Student: What are the two sequences?

Tutor: The target, mitochondrial inner membrane protease ATP23 from Pelagomonadales: MRRTTKLMRRQSDDTETPQQDAPTPEPTAPQDAPPTAEERVALGRCLRLRDAALAQNTRVQFLVEAVRKLGCDPGPLESFVQCVSASRQSMAMVGGFAAHAPGQRDYAPKILMVAEHVPNQAIFDRTLSHELVHAYDQCRANVDWNDRRHHACSEIRAGSLSGECDLSQEINRGRFGITKHHQACVKRRSALSLALSGQADPDAAVAAVFDACYADTAPFDRHPN

The starting design, a 63-residue minibinder: MFKEMLSKFSTEQKKYILSEAKEFPDEFVDFMKTHGFGGLFKNKSDLKQFIDELEESLEEDEQ

A model of the two together, with the target as the first chain:
């Protein structure tokens, strides 16, 4: 399988920088404490949203199957897509909802849905679709998330293919009258994601790879609406 | 509340983020909620605090 993006390099066996070398914020609540009542409500809602997405959302179902067809084993779906409480997570998840385990080339990355951040089905489905595109990219190309061009490419693809840049979403954000609104939305949100992940020069990184990565609609035949 | 996260950013990254948060606050909060930061932006005062701390961090960079 040689036709992943030409900008993603072969995965190494080791990451260059373990997370332990950089300071990371600790979770706000003890990890062993029982969930609070508020946490239990959010987790229960998240699990119901997950089950509905996996059973009913065509884009989600297509992306899960695309990951399986790559031979990247997602495992049981409830292990592949997990609901977690926001207060129990470290800032190491700042780069997205997917937990990208380094060095596991035969397995899909785990997807962690932060229950408090996905309060309804529309947000849940767009967020899960976004992270599923990252999982697909990791499986086909062994993305180096420290390389800002690899990161930018996967953000462009995730924003382009998740539905988060559909016209109705741009109107709800107050972006009226913009020609090529889909491309503008994908560029803007990809650069912001890189910036929040600490990548230098996010606009230049997105610009350098935009045309190639936006045109890469795999596993879809074209941009879904 | 945000100072540890902000200390990892360059001055240019902070300016980029500040411009997005101030020019399009609803879009910025929507982005943050759907991309792993929603726990940090529960209400309107959280965005204001983020902007205030970001402006403070930029002032420190100029020193």

Student: Where does the binder sit?

Tutor: Its second and third helices lie against a target helix carrying Leu192, Ala195 and Leu196. Arginines, including Arg188 and Arg189, flank that hydrophobic patch, and a binder loop reaches toward the target's His117. Every structure and outcome here is a computed prediction, untested by experiment.

Student: The first trial makes Y16F and G39D. The binder's Tyr16, in helix 2, lies on the target's Ala191, Leu192 and Ala195 and hydrogen-bonds to Asp203. Gly39, in the loop, makes a backbone hydrogen bond to His117. What happens?

Tutor: The pair scores about level with the start, which we keep. The pose shifts, Phe16 retains the packing without the hydrogen bond, and Asp39 only grazes His117. This suggests the ring matters more than its hydroxyl.

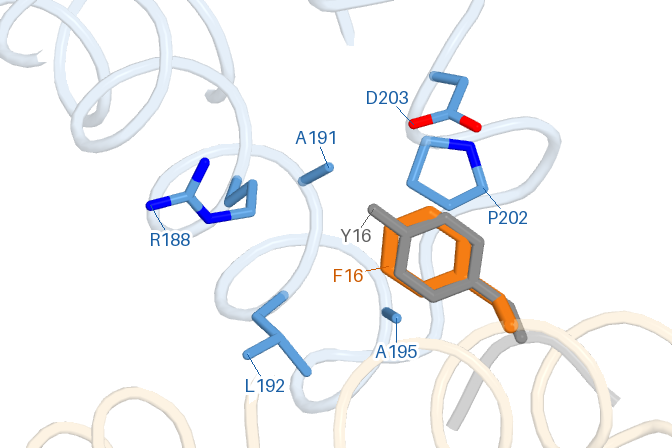
Y16F near the target's Leu192, Ala195 and Asp203, with the old side chain gray, the new one orange and target residues blue. Dashes in these pictures mark polar contacts in a single prediction; a bond that most other predictions lack is treated as absent in the text.

Student: What about E27Y with M32D, both in helix 3? Glu27 forms salt bridges with the target's Arg175 and Arg188 but sits near its Glu170. Met32 touches Leu196.

Tutor: Predicted binding is essentially unchanged, so the start stays. In a shifted pose, Tyr27 lies against Arg173, Arg175 and Arg188, while Asp32 has no stable contact. Aromatic packing on arginines, plus relief of the repulsion from Glu170, may offset the losses.

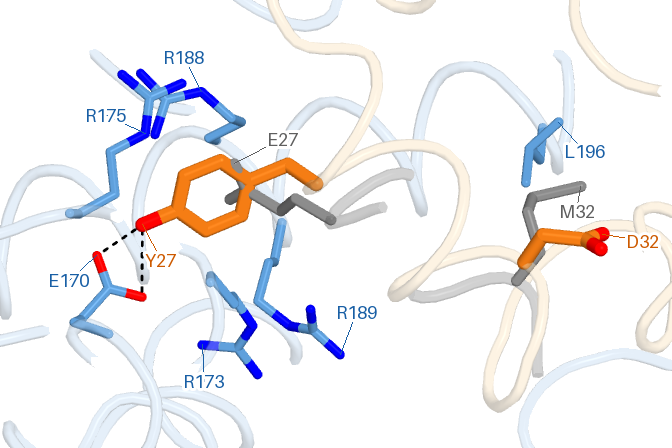
E27Y and M32D with the target's Arg173, Arg175, Arg188 and Leu196.

Student: Next come E20S and F24H. Glu20, in helix 2, rests on the target's Leu192, and Phe24, in the following loop, on its Arg175.

Tutor: Together they are predicted to boost binding greatly, giving a new best design so far. Ser20 only brushes Leu192, and His24 lies against Arg188. As the binder resettles, its Gln13 hydrogen-bonds to the backbone of Ala195, and its Asp30 trades Arg173 for Arg126. Removing a charge beside a leucine may help, but neither mutation can take the credit alone.

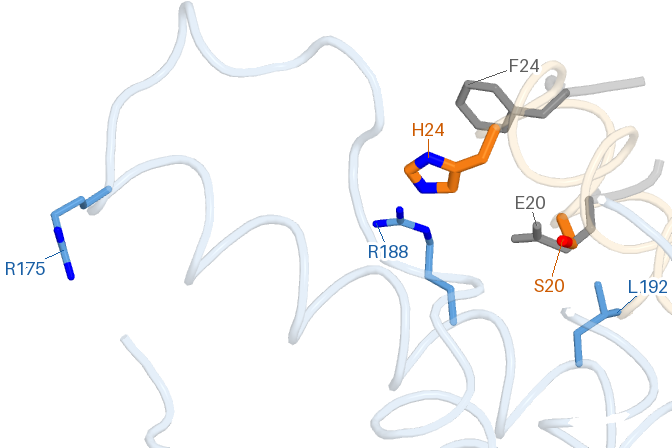
E20S and F24H with the target's Arg175, Arg188 and Leu192.

Student: On that new design, what do K8M and I17Y do? Lys8, in helix 1, skims the target's Ser90 and Met91, and Ile17, in helix 2, sits on Leu196.

Tutor: They score below it and are dropped. Met8 gains contact with Met91, and Tyr17 packs more widely and hydrogen-bonds to the backbone of Leu192 and Leu196. Those gains don't explain the loss, though the pose moves, perhaps to accommodate the ring.

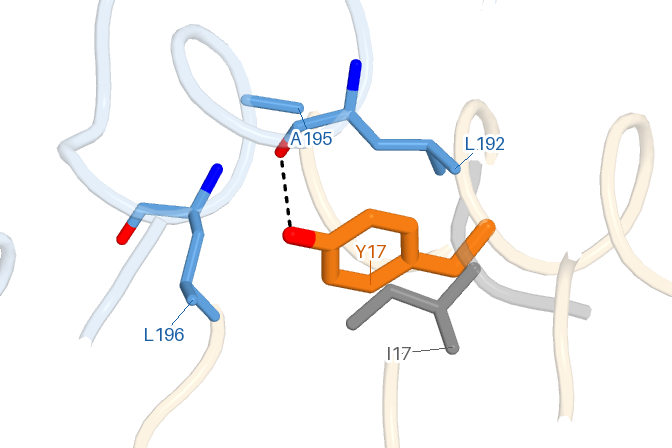
I17Y beside the target's Leu192, Ala195 and Leu196.

Student: And F28I alone? The binder's Phe28, in helix 3, leans on the target's Leu192.

Tutor: That is a large predicted loss. Ile28 still reaches Leu192, but the binder's Asp30 loses its salt bridge to Arg126. A smaller, beta-branched side chain probably fills this space less well and may give the helix poorer support.

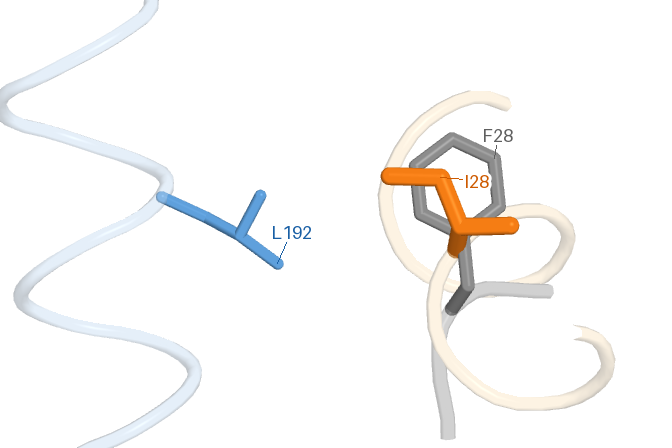
F28I next to the target's Leu192.

Student: E27K reverses a charge. In the best design so far, Glu27 pairs with the target's Arg188.

Tutor: The reversal is predicted to diminish binding. Lys27 lies against Arg188, putting like charges together, which is the likely cost. The pose also moves, and the binder's Asp30 parts from Arg126.

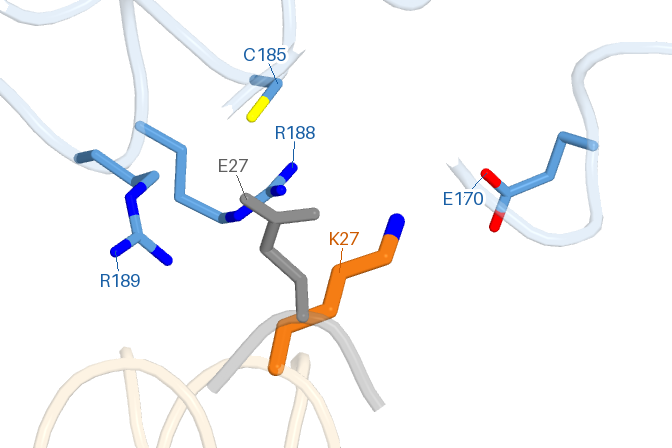
E27K among the target's Glu170, Arg188 and Arg189.

Student: How about D30Y and H35T, in helix 3? Asp30 bridges to the target's Arg126 and Arg189, and His35 rests against its His130.

Tutor: This pair underperforms badly in silico. In an altered pose, Tyr30 hydrogen-bonds to the backbone of Glu164, and Thr35 makes only glancing contacts. Losing both the salt bridges and the histidine packing is a plausible cause, though their shares are unclear.

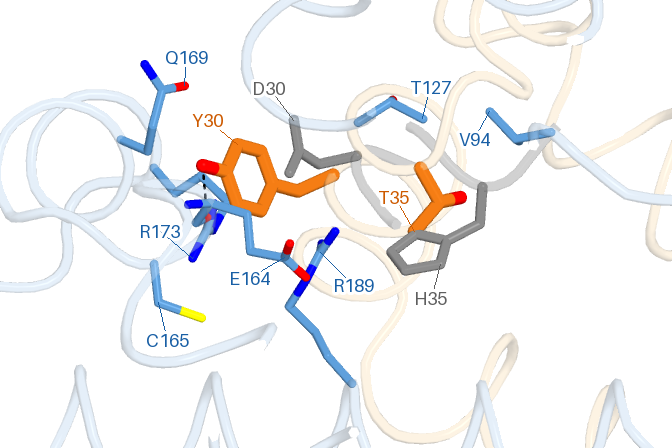
D30Y and H35T with the target's Val94, Thr127, Glu164 and Arg189.

Student: Then Y16A with F31L. Tyr16 covers the target's Ala191, Leu192, Ala195 and Pro202 and bonds to Asp203. Phe31, in helix 3, spans Arg189, Leu192, Ser193 and Leu196.

Tutor: The result scores far below the best design so far. No reliable binding arrangement emerges, so I can't describe new contacts. Removing both rings presumably leaves too little covering the hydrophobic patch.

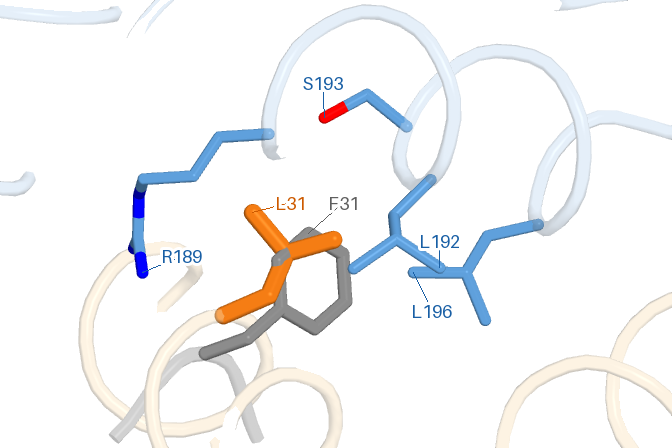
F31L with the target's Arg189, Leu192, Ser193 and Leu196.

Student: H35T returns, now with S7Q. The binder's Ser7, in helix 1, has no lasting target contact, and His35 has its contact with His130.

Tutor: Here there is a predicted loss. Gln7 also stays clear of the target, while Thr35 leaves His130 and just grazes Thr127. That points toward position 35, where threonine may be too short, although an indirect effect of Gln7 remains possible.

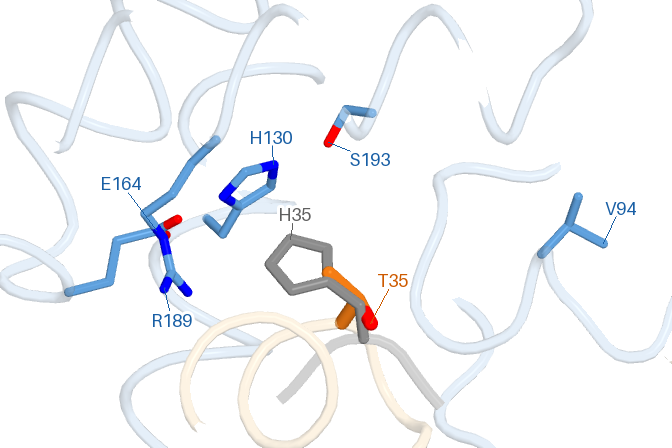
H35T near the target's Val94, His130 and Glu164.

Student: What if F31L accompanies I17H? Ile17 sits on the target's Leu196, and Phe31 stretches from Arg189 to that same leucine.

Tutor: They are predicted to diminish binding sharply. His17 touches Ala195 and Leu196 and bonds to the Ala195 backbone, but Leu31 no longer reaches Ser193 or Leu196. The pose changes, and the binder's Asp30 loses its salt bridges. Both mutations plausibly weaken the hydrophobic cover around Leu196.

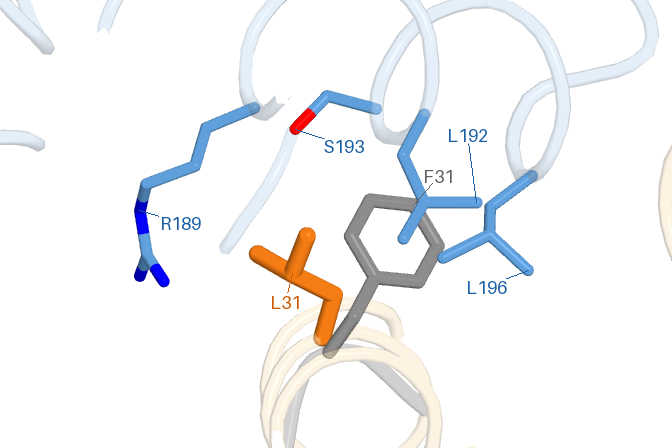
F31L, with the old binder laid onto the new pose, beside the target's Arg189, Leu192, Ser193 and Leu196.

Student: Consider E27S and K33L, in helix 3. Glu27 has its salt bridge to the target's Arg188, and Lys33 lightly touches His117 and Ile123.

Tutor: The combination underperforms in silico. Ser27 hydrogen-bonds to Arg188, Leu33 only skims His117, and the binder's Tyr16 slips off Leu192. A small neutral side chain may be a poor substitute for the charge pair, though Leu33 could contribute.

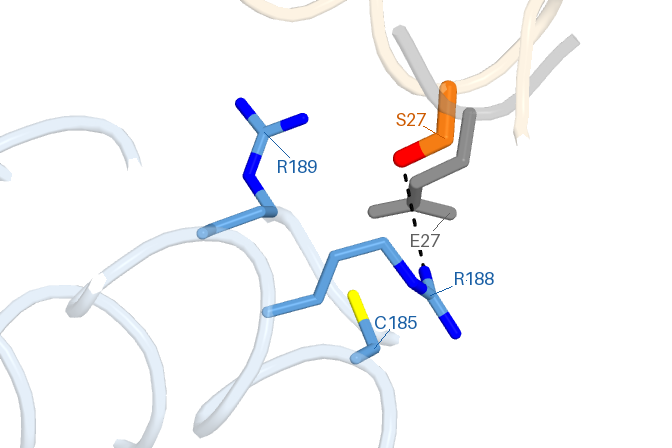
E27S with the target's Cys185, Arg188 and Arg189.

Student: What of S20D and G39K? At this point Ser20 just brushes the target's Leu192, and Gly39 its Glu116 and His117.

Tutor: They score below the best design so far. Asp20 gains a salt bridge to Arg188 and contact with Leu192, and Lys39 makes a backbone hydrogen bond to His117. But the pose shifts and the binder's Asp30 loses Arg126. The new contacts may come at the expense of the overall fit.

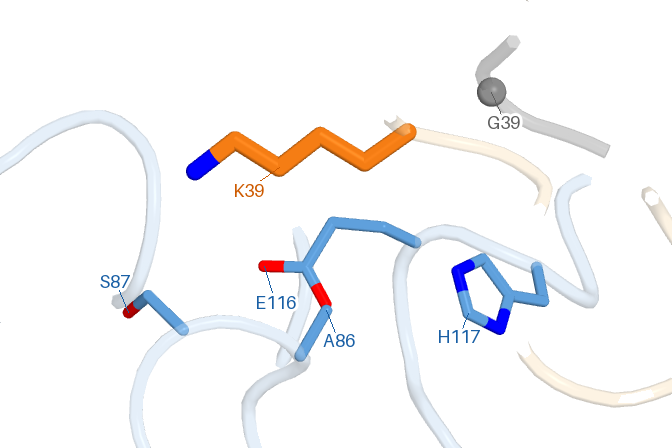
G39K near the target's Ala86, Ser87, Glu116 and His117.

Student: Y16K is a single mutation. It replaces the ring that lies across the target's Ala191, Leu192, Ala195 and Pro202 and bonds to Asp203.

Tutor: The predicted loss is large. Lys16 forms a salt bridge with Asp203, but of the hydrophobic contacts it keeps only Ala195. Since phenylalanine was tolerated earlier, broad ring packing appears to be what this position supplies.

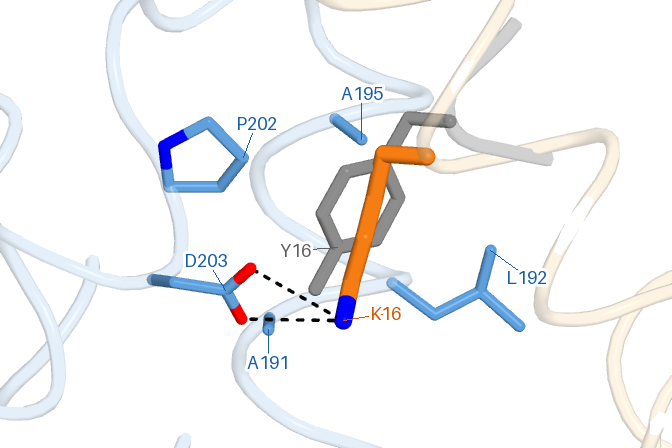
Y16K with the target's Ala191, Leu192, Ala195, Pro202 and Asp203.

Student: And G38T? The binder's Gly38, in the loop after helix 3, hardly meets the target's His117.

Tutor: It scores far below the best design so far. Thr38 is just as marginal a contact, yet the pose moves and the binder's Asp30 separates from Arg126. The local contacts don't explain this. Glycine may allow a loop shape that threonine resists.

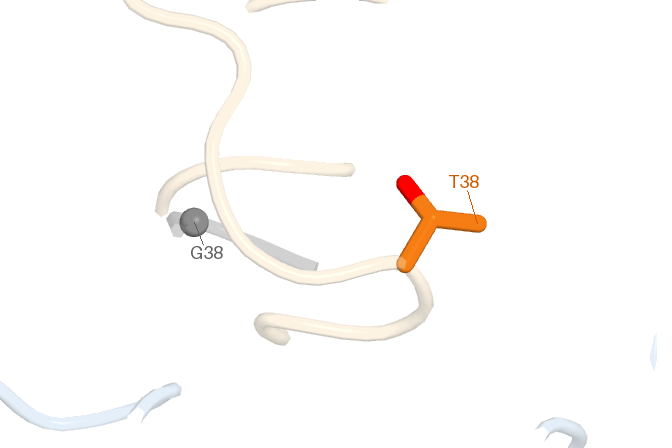
G38T, with the old binder laid onto the new pose and no target residue close enough to draw.

Student: Next are S10A and S20L. Ser10, in the loop before helix 2, makes no steady contact, and Ser20 is at the edge of the target's Leu192.

Tutor: In silico, they underperform by a wide margin. Ala10 remains out of contact, Leu20 presses on Arg188 and Leu192, and the binder's Thr34 loses a hydrogen bond to Arg189. Leucine may crowd the site, or losing Ser10 may destabilize the start of helix 2.

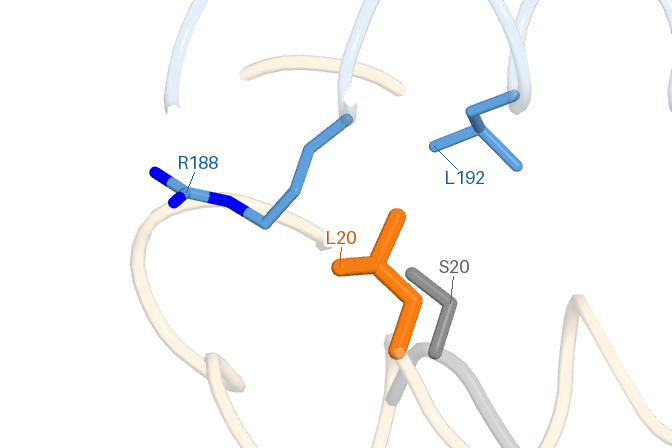
S20L beside the target's Arg188 and Leu192.

Student: What does T34V do? Thr34, in helix 3, hydrogen-bonds to the target's Arg189 and, through a backbone bond, to Thr127.

Tutor: It brings a predicted gain and becomes the best design so far. Val34 keeps the Thr127 bond, gives up the one to Arg189 and packs against Arg126. Valine has nearly threonine's shape with a methyl replacing the hydroxyl, which probably suits the nonpolar stem of that arginine.

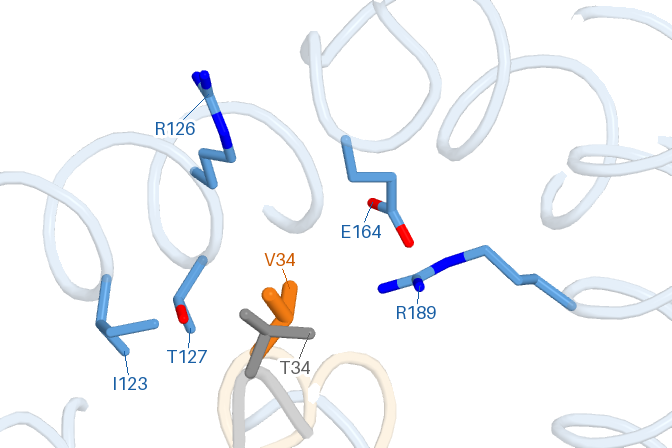
T34V among the target's Ile123, Arg126, Thr127 and Arg189.

Student: With Val34 in place, how do S20M and E27Q fare? Ser20 now rests on the target's Leu192, and Glu27 still pairs with Arg188.

Tutor: They are predicted to diminish binding and are discarded. Met20 lies on Arg188 instead of Leu192, Gln27 moves to Arg173, and the binder's Gln13 loses its bond to the Leu196 backbone. The missing salt bridge and extra bulk are both plausible causes.

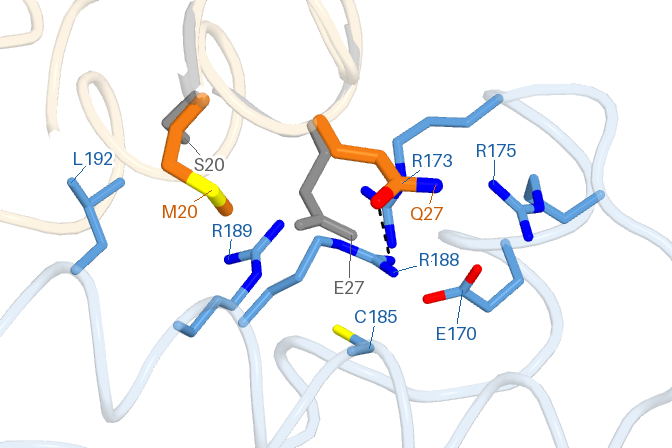
E27Q and S20M with the target's Arg173, Arg188 and Leu192.

Student: Which design comes out best overall?

Tutor: The one carrying E20S, F24H and T34V, which scores far above the start and has a confidently predicted interface: MFKEMLSKFSTEQKKYILSSAKEHPDEFVDFMKVHGFGGLFKNKSDLKQFIDELEESLEEDEQ

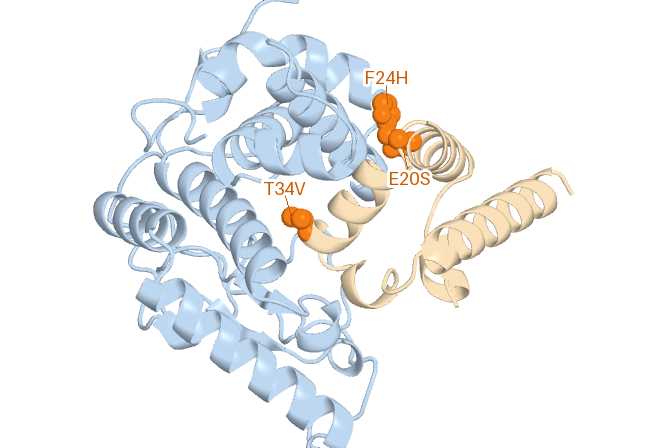
The final complex, with the target pale blue, the binder pale orange and side chains that differ from the start as orange spheres.

Student: So what does this target want from a binder?

Tutor: The predictions favor hydrophobic cover over its Leu192, Ala195 and Leu196, with aromatic rings at binder positions 16 and 28 and, on evidence from paired mutations, Phe31 and Ile17. Around that core they favor acidic Glu27 and Asp30 facing the target's Arg188 and Arg189, although tyrosine at 27 was tolerated in the starting design. Small Ser20 together with His24, nonpolar Val34 against Arg126, and His35 against His130 complete the preferred set.

They argue against lysine at 16 or 27, against replacing Gly38 with threonine, and probably against larger side chains at 20. Above all, they disfavor giving up broad ring packing for a new salt bridge or hydrogen bond.